# Designing a minibinder against a HicB-like antitoxin

The target was a HicB-like antitoxin domain-containing protein from Gammaproteobacteria.

Target sequence: MFYPILIQQEGDSAYGVIVPDLPGCHSAGDTFNEAVENAAEAIDFHMETMAEEGIEIPAASDLGELTGNPNYANGVWVMVQVDVVRYLGTAQRINISLPNRLITQIDRFVDTHKAYKDRSKFLADAAMKILHHV

Starting binder sequence: MKEKYIFSLSGKNIKPYLRVYDSAEELLENSKKYLRELGLEDAIPELEKALKEILEGKARYAEIEVEDEDGNDVILLLQVVNRNQ

A model of the two together, with the target as the first chain:
Amino acid sequence: MFYPILIQQEGDSAYGVIVPDLPGCHSAGDTFNEAVENAAEAIDFHMETMAEEGIEIPAASDLGELTGNPNYANGVWVMVQVDVVRYLGTAQRINISLPNRLITQIDRFVDTHKAYKDRSKFLADAAMKILHHV
Amino acid sequence: MKEKYIFSLSGKNIKPYLRVYDSAEELLENSKKYLRELGLEDAIPELEKALKEILEGKARYAEIEVEDEDGNDVILLLQVVNRNQ
């Protein structure tokens, strides 16, 4: 998932970073490069903290909608790519019961779709889609 | 105008990695080194192709999807942005 960040500098000051989707996530740097690299670390830390507290990680905003907002008129947009599955914790084995024919349909699907390597990937992706109200 | 070249890499089992470079040559050299350290050298030809397309003005970013040795998805992102100074 791609999170837009806005890099801003007032005059010759340090670079500030706005992360619109994570309002409590703040970052800065003495150079443009430091500001962006620090922002990537700050986002990772912020998302780990949210996950530990049981707070749902927000979906990323569309960059086109953000660029239309006058509060974000100045600066350079950078995309930070995050695999949000990283923050769901370590895998645990669970016992579940599903209709046998549904299991067969899932297995056929994952065997024919390279994006889905196994049952667990299929189920995790389906759960994420439902939890985010797609 | 000065361009910045951004390489990032993320995956389920990989800490998010992002580096900003002042040139495409610097990006390519450092990113190839990092990919080899991760055992992802099979991604290097796609990285080189994507960077060439960016330098030719065909794109401002490129997403590259590869698999690690365990079959987990690893996503690389190339970006070029203008730092206006």

All structures and binding outcomes described here were predicted by computation, and none was measured in an experiment.

## The second strand and the target helix

In the L18→F + D73→G variant, predicted recognition of the target was far poorer than in the starting design. The binder's L18, on its second strand, had rested against V36, E37 and A40 of a target helix, while D73, on its fourth strand, only grazed target K121. The variant could not be placed reliably on the target. A rigid ring may have fitted the helix poorly, or glycine may have loosened the strand, but the two effects could not be separated.

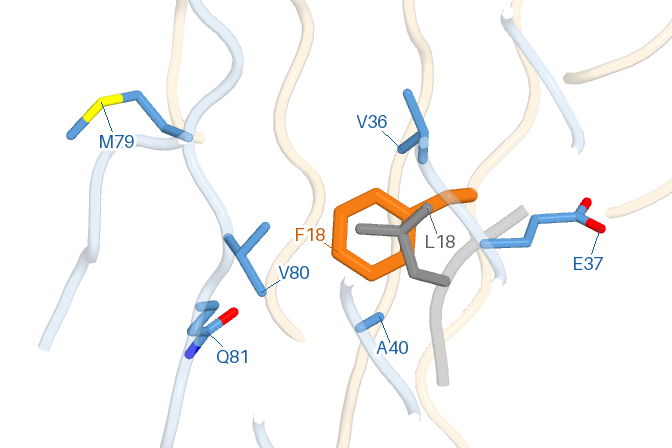
L18→F beside target V36, E37, A40, M79, V80 and Q81, with the old side chain in gray, the new one in orange and target residues in blue. Only one of the repeated predictions is pictured each time, with dashes for its possible hydrogen bonds; the text follows the consensus of the predictions, so the two can differ.

For R19→F, predicted binding was sharply down. The binder's R19 had made only slight contact with target E37, yet its replacement left no dependable model of the complex. That contact alone did not explain so large a loss, although a positive charge may have suited the acidic helix. The starting design was retained.

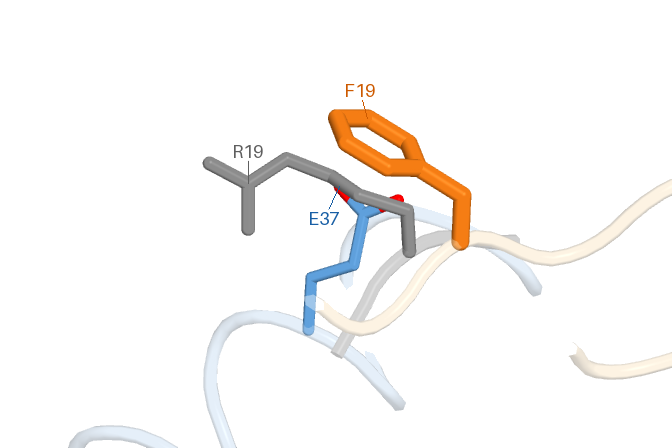
R19→F beside target E37.

## The fourth strand and the target sheet

According to the structural model, I14→V + I75→S + L76→I increased binding over the starting design. In the loop after the binder's first strand, V14 gained a backbone hydrogen bond to target R86. On the fourth strand, S75 replaced isoleucine's packing against target Q81 with a hydrogen bond, a reasonable match for a polar amide, and I76 came just within reach of the same residue. Binder S10 lost its hydrogen bond to target Q81, and binder K15 its salt bridge to target E41. No single edit could be credited, and all three were carried forward.

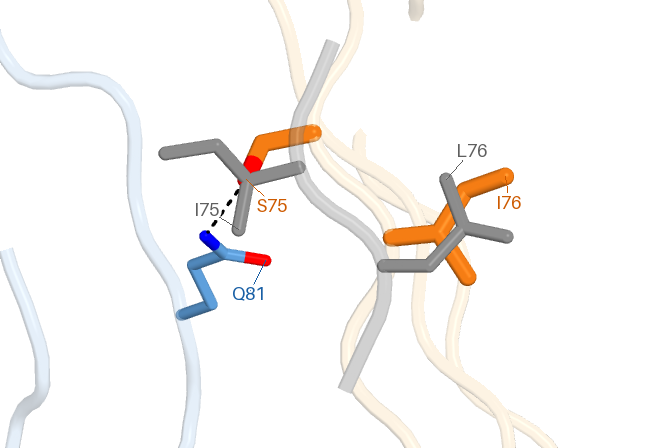
I75→S + L76→I beside target Q81.

With N82→M + R83→V in place, the binder was predicted to outperform the best design so far. Its R83, at the end of the fourth strand, had hydrogen-bonded to target Y15 and leaned on target F32. Valine gave up that bond but lay against both F32 and V76, while M82, like the asparagine before it, only brushed target V76. Binder S75 lost its hydrogen bond, and binder V81 its contact with target V78. A compact nonpolar side chain plausibly suited this hydrophobic patch, though neither edit was tested alone. Both were kept.

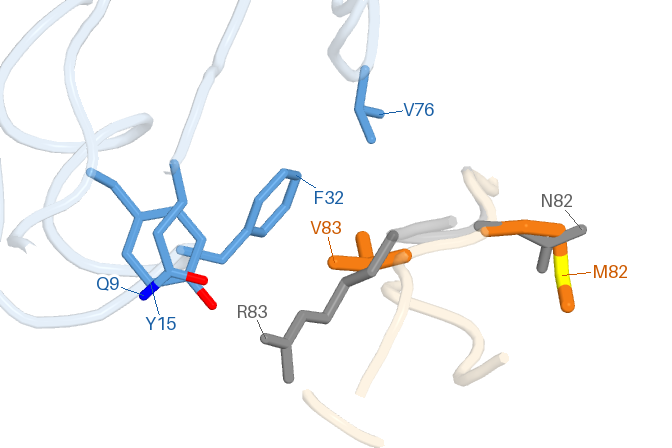
N82→M + R83→V with target Q9, Y15, F32 and V76.

## The second strand and the loop before it

The V20→A + L77→I variant showed essentially unchanged predicted binding and was not kept. On the second strand, alanine preserved valine's packing against target F32, N33 and V36 and its backbone hydrogen bond to N33, but not the one to E37. Binder R19 gained a salt bridge to that glutamate. On the fourth strand, I77 met target F2 and Q81 as leucine had. Both sites appeared to tolerate a modest aliphatic change.

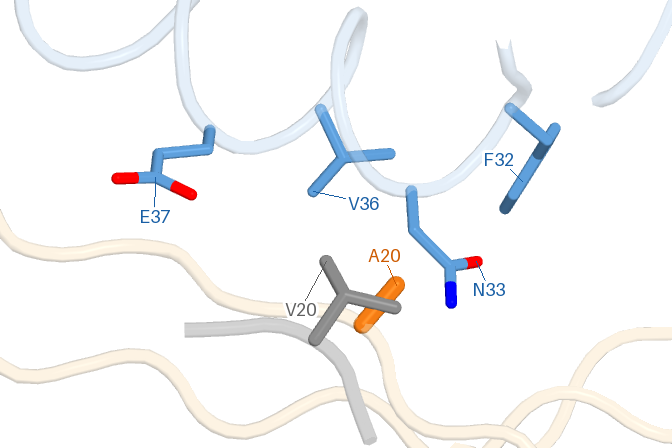
V20→A with target F32, N33, V36 and E37.

In the K15→R variant, modelled recognition was about equal to that of the best design so far. The loop lysine's salt bridge to target E41, which came and went between models, gave way to one between arginine and target D44. Arginine also approached the positive charge of target R86, which may have offset any benefit. Lysine stayed.

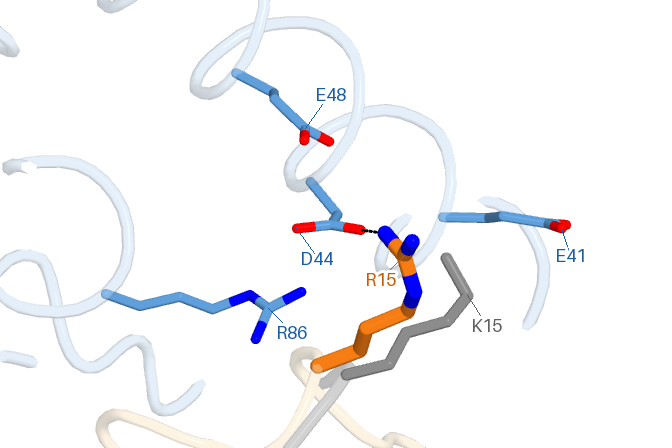
K15→R with target E41, D44, E48 and R86.

For L18→N, the prediction was a steep fall in binding. Asparagine still touched target A40, reached V80 and hydrogen-bonded to the backbone of Q81, but it abandoned leucine's contacts with V36 and E37. In the binder's loop, K12 also lost its hold on target D83 and V85. A new hydrogen bond apparently could not repay the cost of putting a polar amide on a largely nonpolar surface, and the edit was dropped.

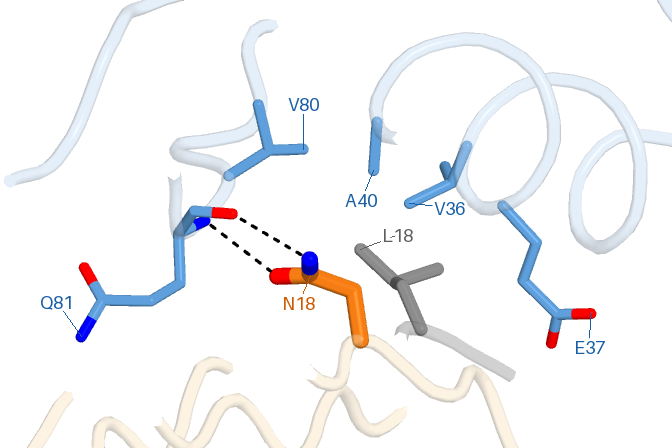
L18→N with target V36, E37, A40, V80 and Q81.

According to the model, V14→K left binding about where it was. The new lysine only skimmed target R86, but the backbone hydrogen bond to that residue passed to the binder's neighbouring N13. The loop seemed able to hold this site through its main chain despite a very different side chain. Valine was retained.

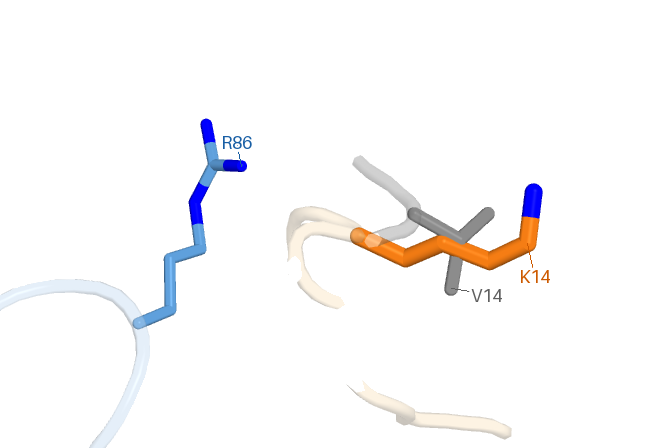
V14→K beside target R86.

With P16→L in place, the binder outperformed the best design so far in predicted binding. The loop proline had lain against the charged target residues D44 and R86. Leucine instead reached A40 and I43 on the target helix and V80 on the adjacent strand. Its longer nonpolar side chain probably filled a hydrophobic groove between helix and sheet that proline could not enter. This edit was carried forward.

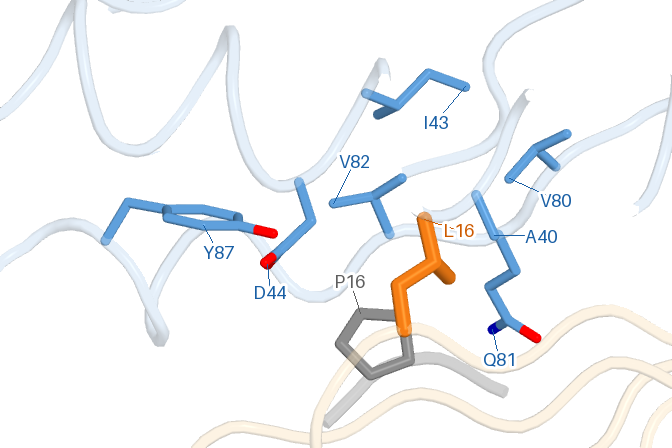
P16→L with target A40, I43, D44, V80, Q81, V82 and Y87.

The V20→R variant showed greatly reduced binding in the prediction and was discarded. Valine had nestled among target F32, N33 and V36, with backbone hydrogen bonds to N33 and E37. With arginine, no trustworthy bound arrangement emerged. Since alanine had been tolerated, the likely difficulty was fitting a long, charged side chain where the two proteins approached closely.

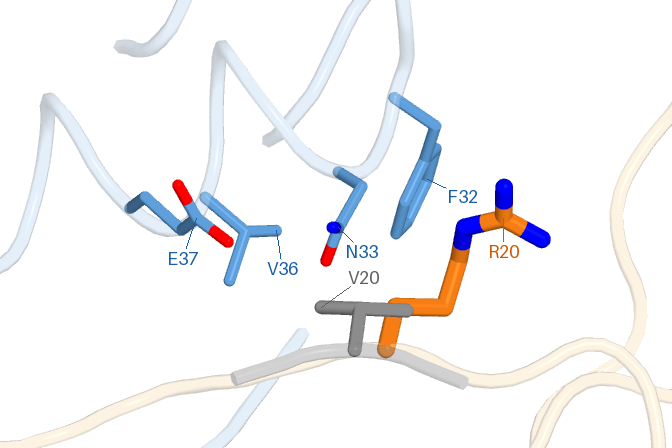
V20→R with target F32, N33, V36 and E37.

In the K12→L + L18→I variant, computed recognition was on a par with the best design so far. In the loop, L12 kept lysine's backbone hydrogen bond to target D83 and its packing against V85, and added a backbone bond to R86. On the second strand, I18 held target A40 and V80 but lost V36. Isoleucine seemed to preserve enough of the nonpolar contact, though neither edit was adopted.

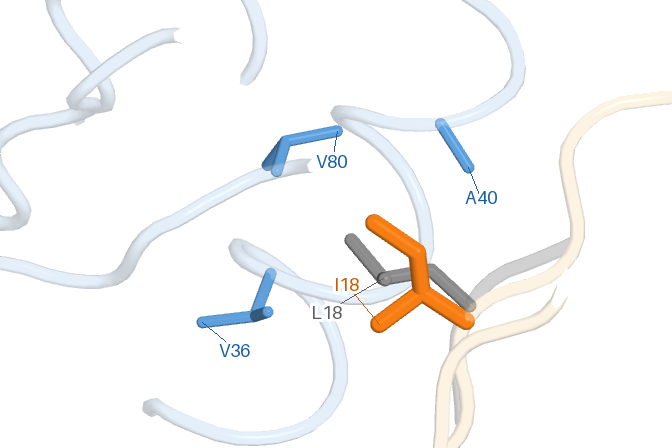
L18→I with target V36, A40 and V80.

## Across the binder's sheet

For E3→P + V14→I + S75→T, predicted binding was flat. Position 3, on the binder's first strand, made no lasting target contact with either side chain. I14 lost the backbone hydrogen bond to target R86, and T75 lay against target Q81 much as serine had. Elsewhere, binder S10 and K15 gained polar contacts with target Q81 and D44, respectively, while binder L16 slipped off target I43. Gains and losses may have cancelled, and the edits were set aside.

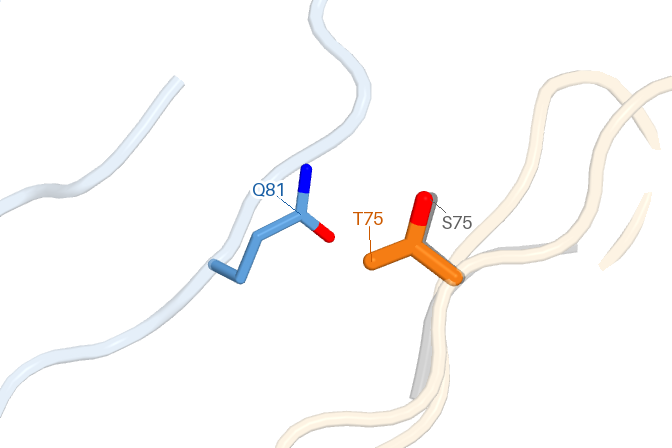
S75→T beside target Q81.

According to the structural model, V20→Y + D22→S severely decreased binding. The binder's V20 had fitted closely against the target helix, and D22, in the following loop, had hydrogen-bonded to target N33. The variant's position on the target was too uncertain to assign new contacts. Crowding by tyrosine would agree with the arginine result, but the loss of aspartate may also have mattered. Neither edit was kept.

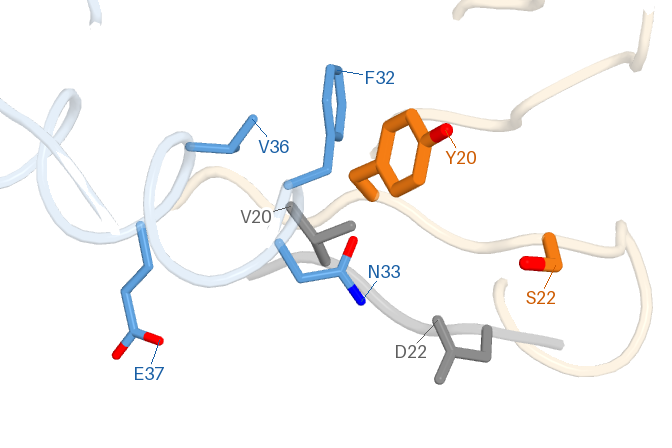
V20→Y + D22→S with target F32, N33, V36 and E37.

With E63→Y in place, the binder was expected roughly to match the best design so far. This third-strand glutamate had rested on target F2, and tyrosine kept that contact while extending to Q81. An aromatic ring can pair well with phenylalanine, but here the added contact brought no evident advantage, and glutamate stayed.

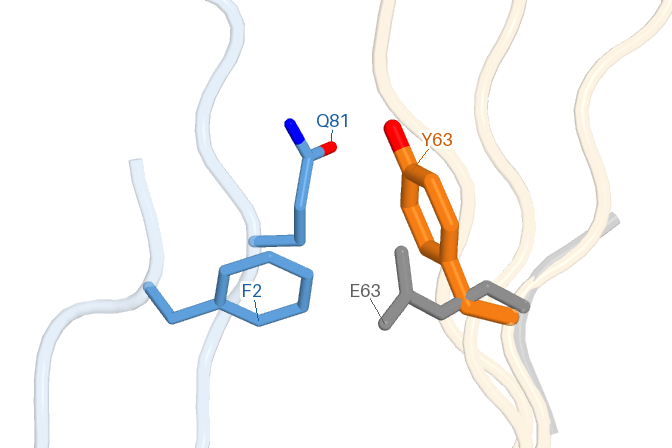
E63→Y with target F2 and Q81.

The V81→D variant showed much weaker predicted binding and was rejected. On the binder's fourth strand, valine had sat against target F32 and V76, whereas aspartate only grazed V76 and W77. Binder D22 also lost its hydrogen bond to target N33. Removing a carboxylate from water is costly, which probably made it a poor partner for this hydrophobic patch.

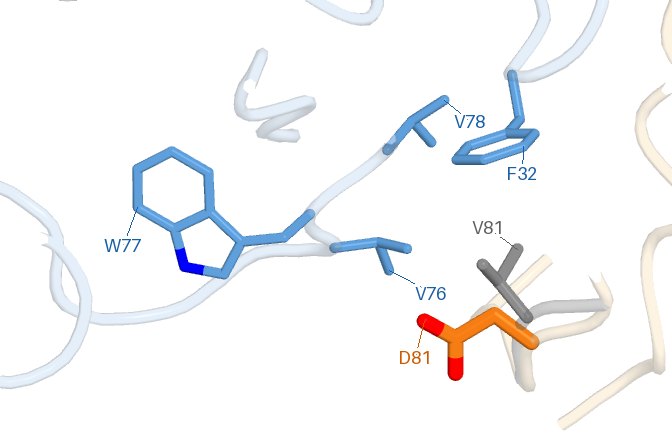
V81→D with target F32, V76, W77 and V78.

In the L18→I + E65→D variant, predicted recognition was about the same as in the best design so far. I18 again kept target A40 and V80 while giving up V36. On the third strand, the shorter D65 lost glutamate's marginal contact with target Q81. The result supported isoleucine as an acceptable substitute at binder position 18, but the edits were not carried forward.

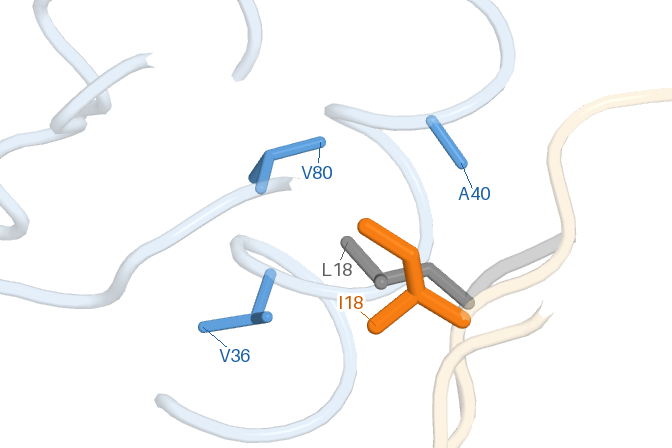
L18→I with target V36, A40 and V80.

## The interface as a whole

The best design overall carried I14→V + P16→L + I75→S + L76→I + N82→M + R83→V. It was predicted to bind far better than the starting design, and its interface was modelled with confidence.

Final binder sequence: MKEKYIFSLSGKNVKLYLRVYDSAEELLENSKKYLRELGLEDAIPELEKALKEILEGKARYAEIEVEDEDGNDVSILLQVVMVNQ

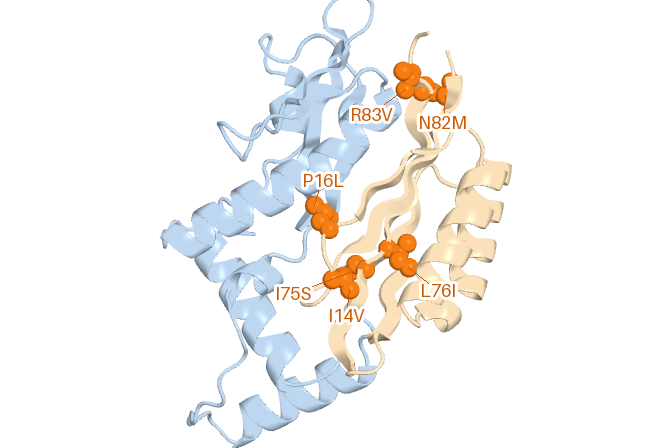
The final complex, with the target in pale blue, the binder in pale orange and the side chains that differ from the start as orange spheres.

The predictions favored aliphatic side chains against two nonpolar regions of the target. The groove formed by target V36, A40, I43 and V80 took leucines at binder positions 16 and 18, and L16 was the only improvement traced to a single edit. Isoleucine also served at 18. The patch at target F32 and V76 took valines at binder positions 81 and 83, although V83 was introduced only together with M82. Against the target helix, binder position 20 favored a small residue, valine or alanine, next to an arginine at 19.

Around this core, the binder's loop made backbone hydrogen bonds to target D83 and R86, and the substitutions tried at binder positions 12, 14, 15, 63 and 75 were tolerated. The predictions argued against a polar amide at binder position 18, a bulky side chain at 20, a negative charge at 81 and phenylalanine at 19. Phenylalanine at 18 was also suspect, though it was never tested alone.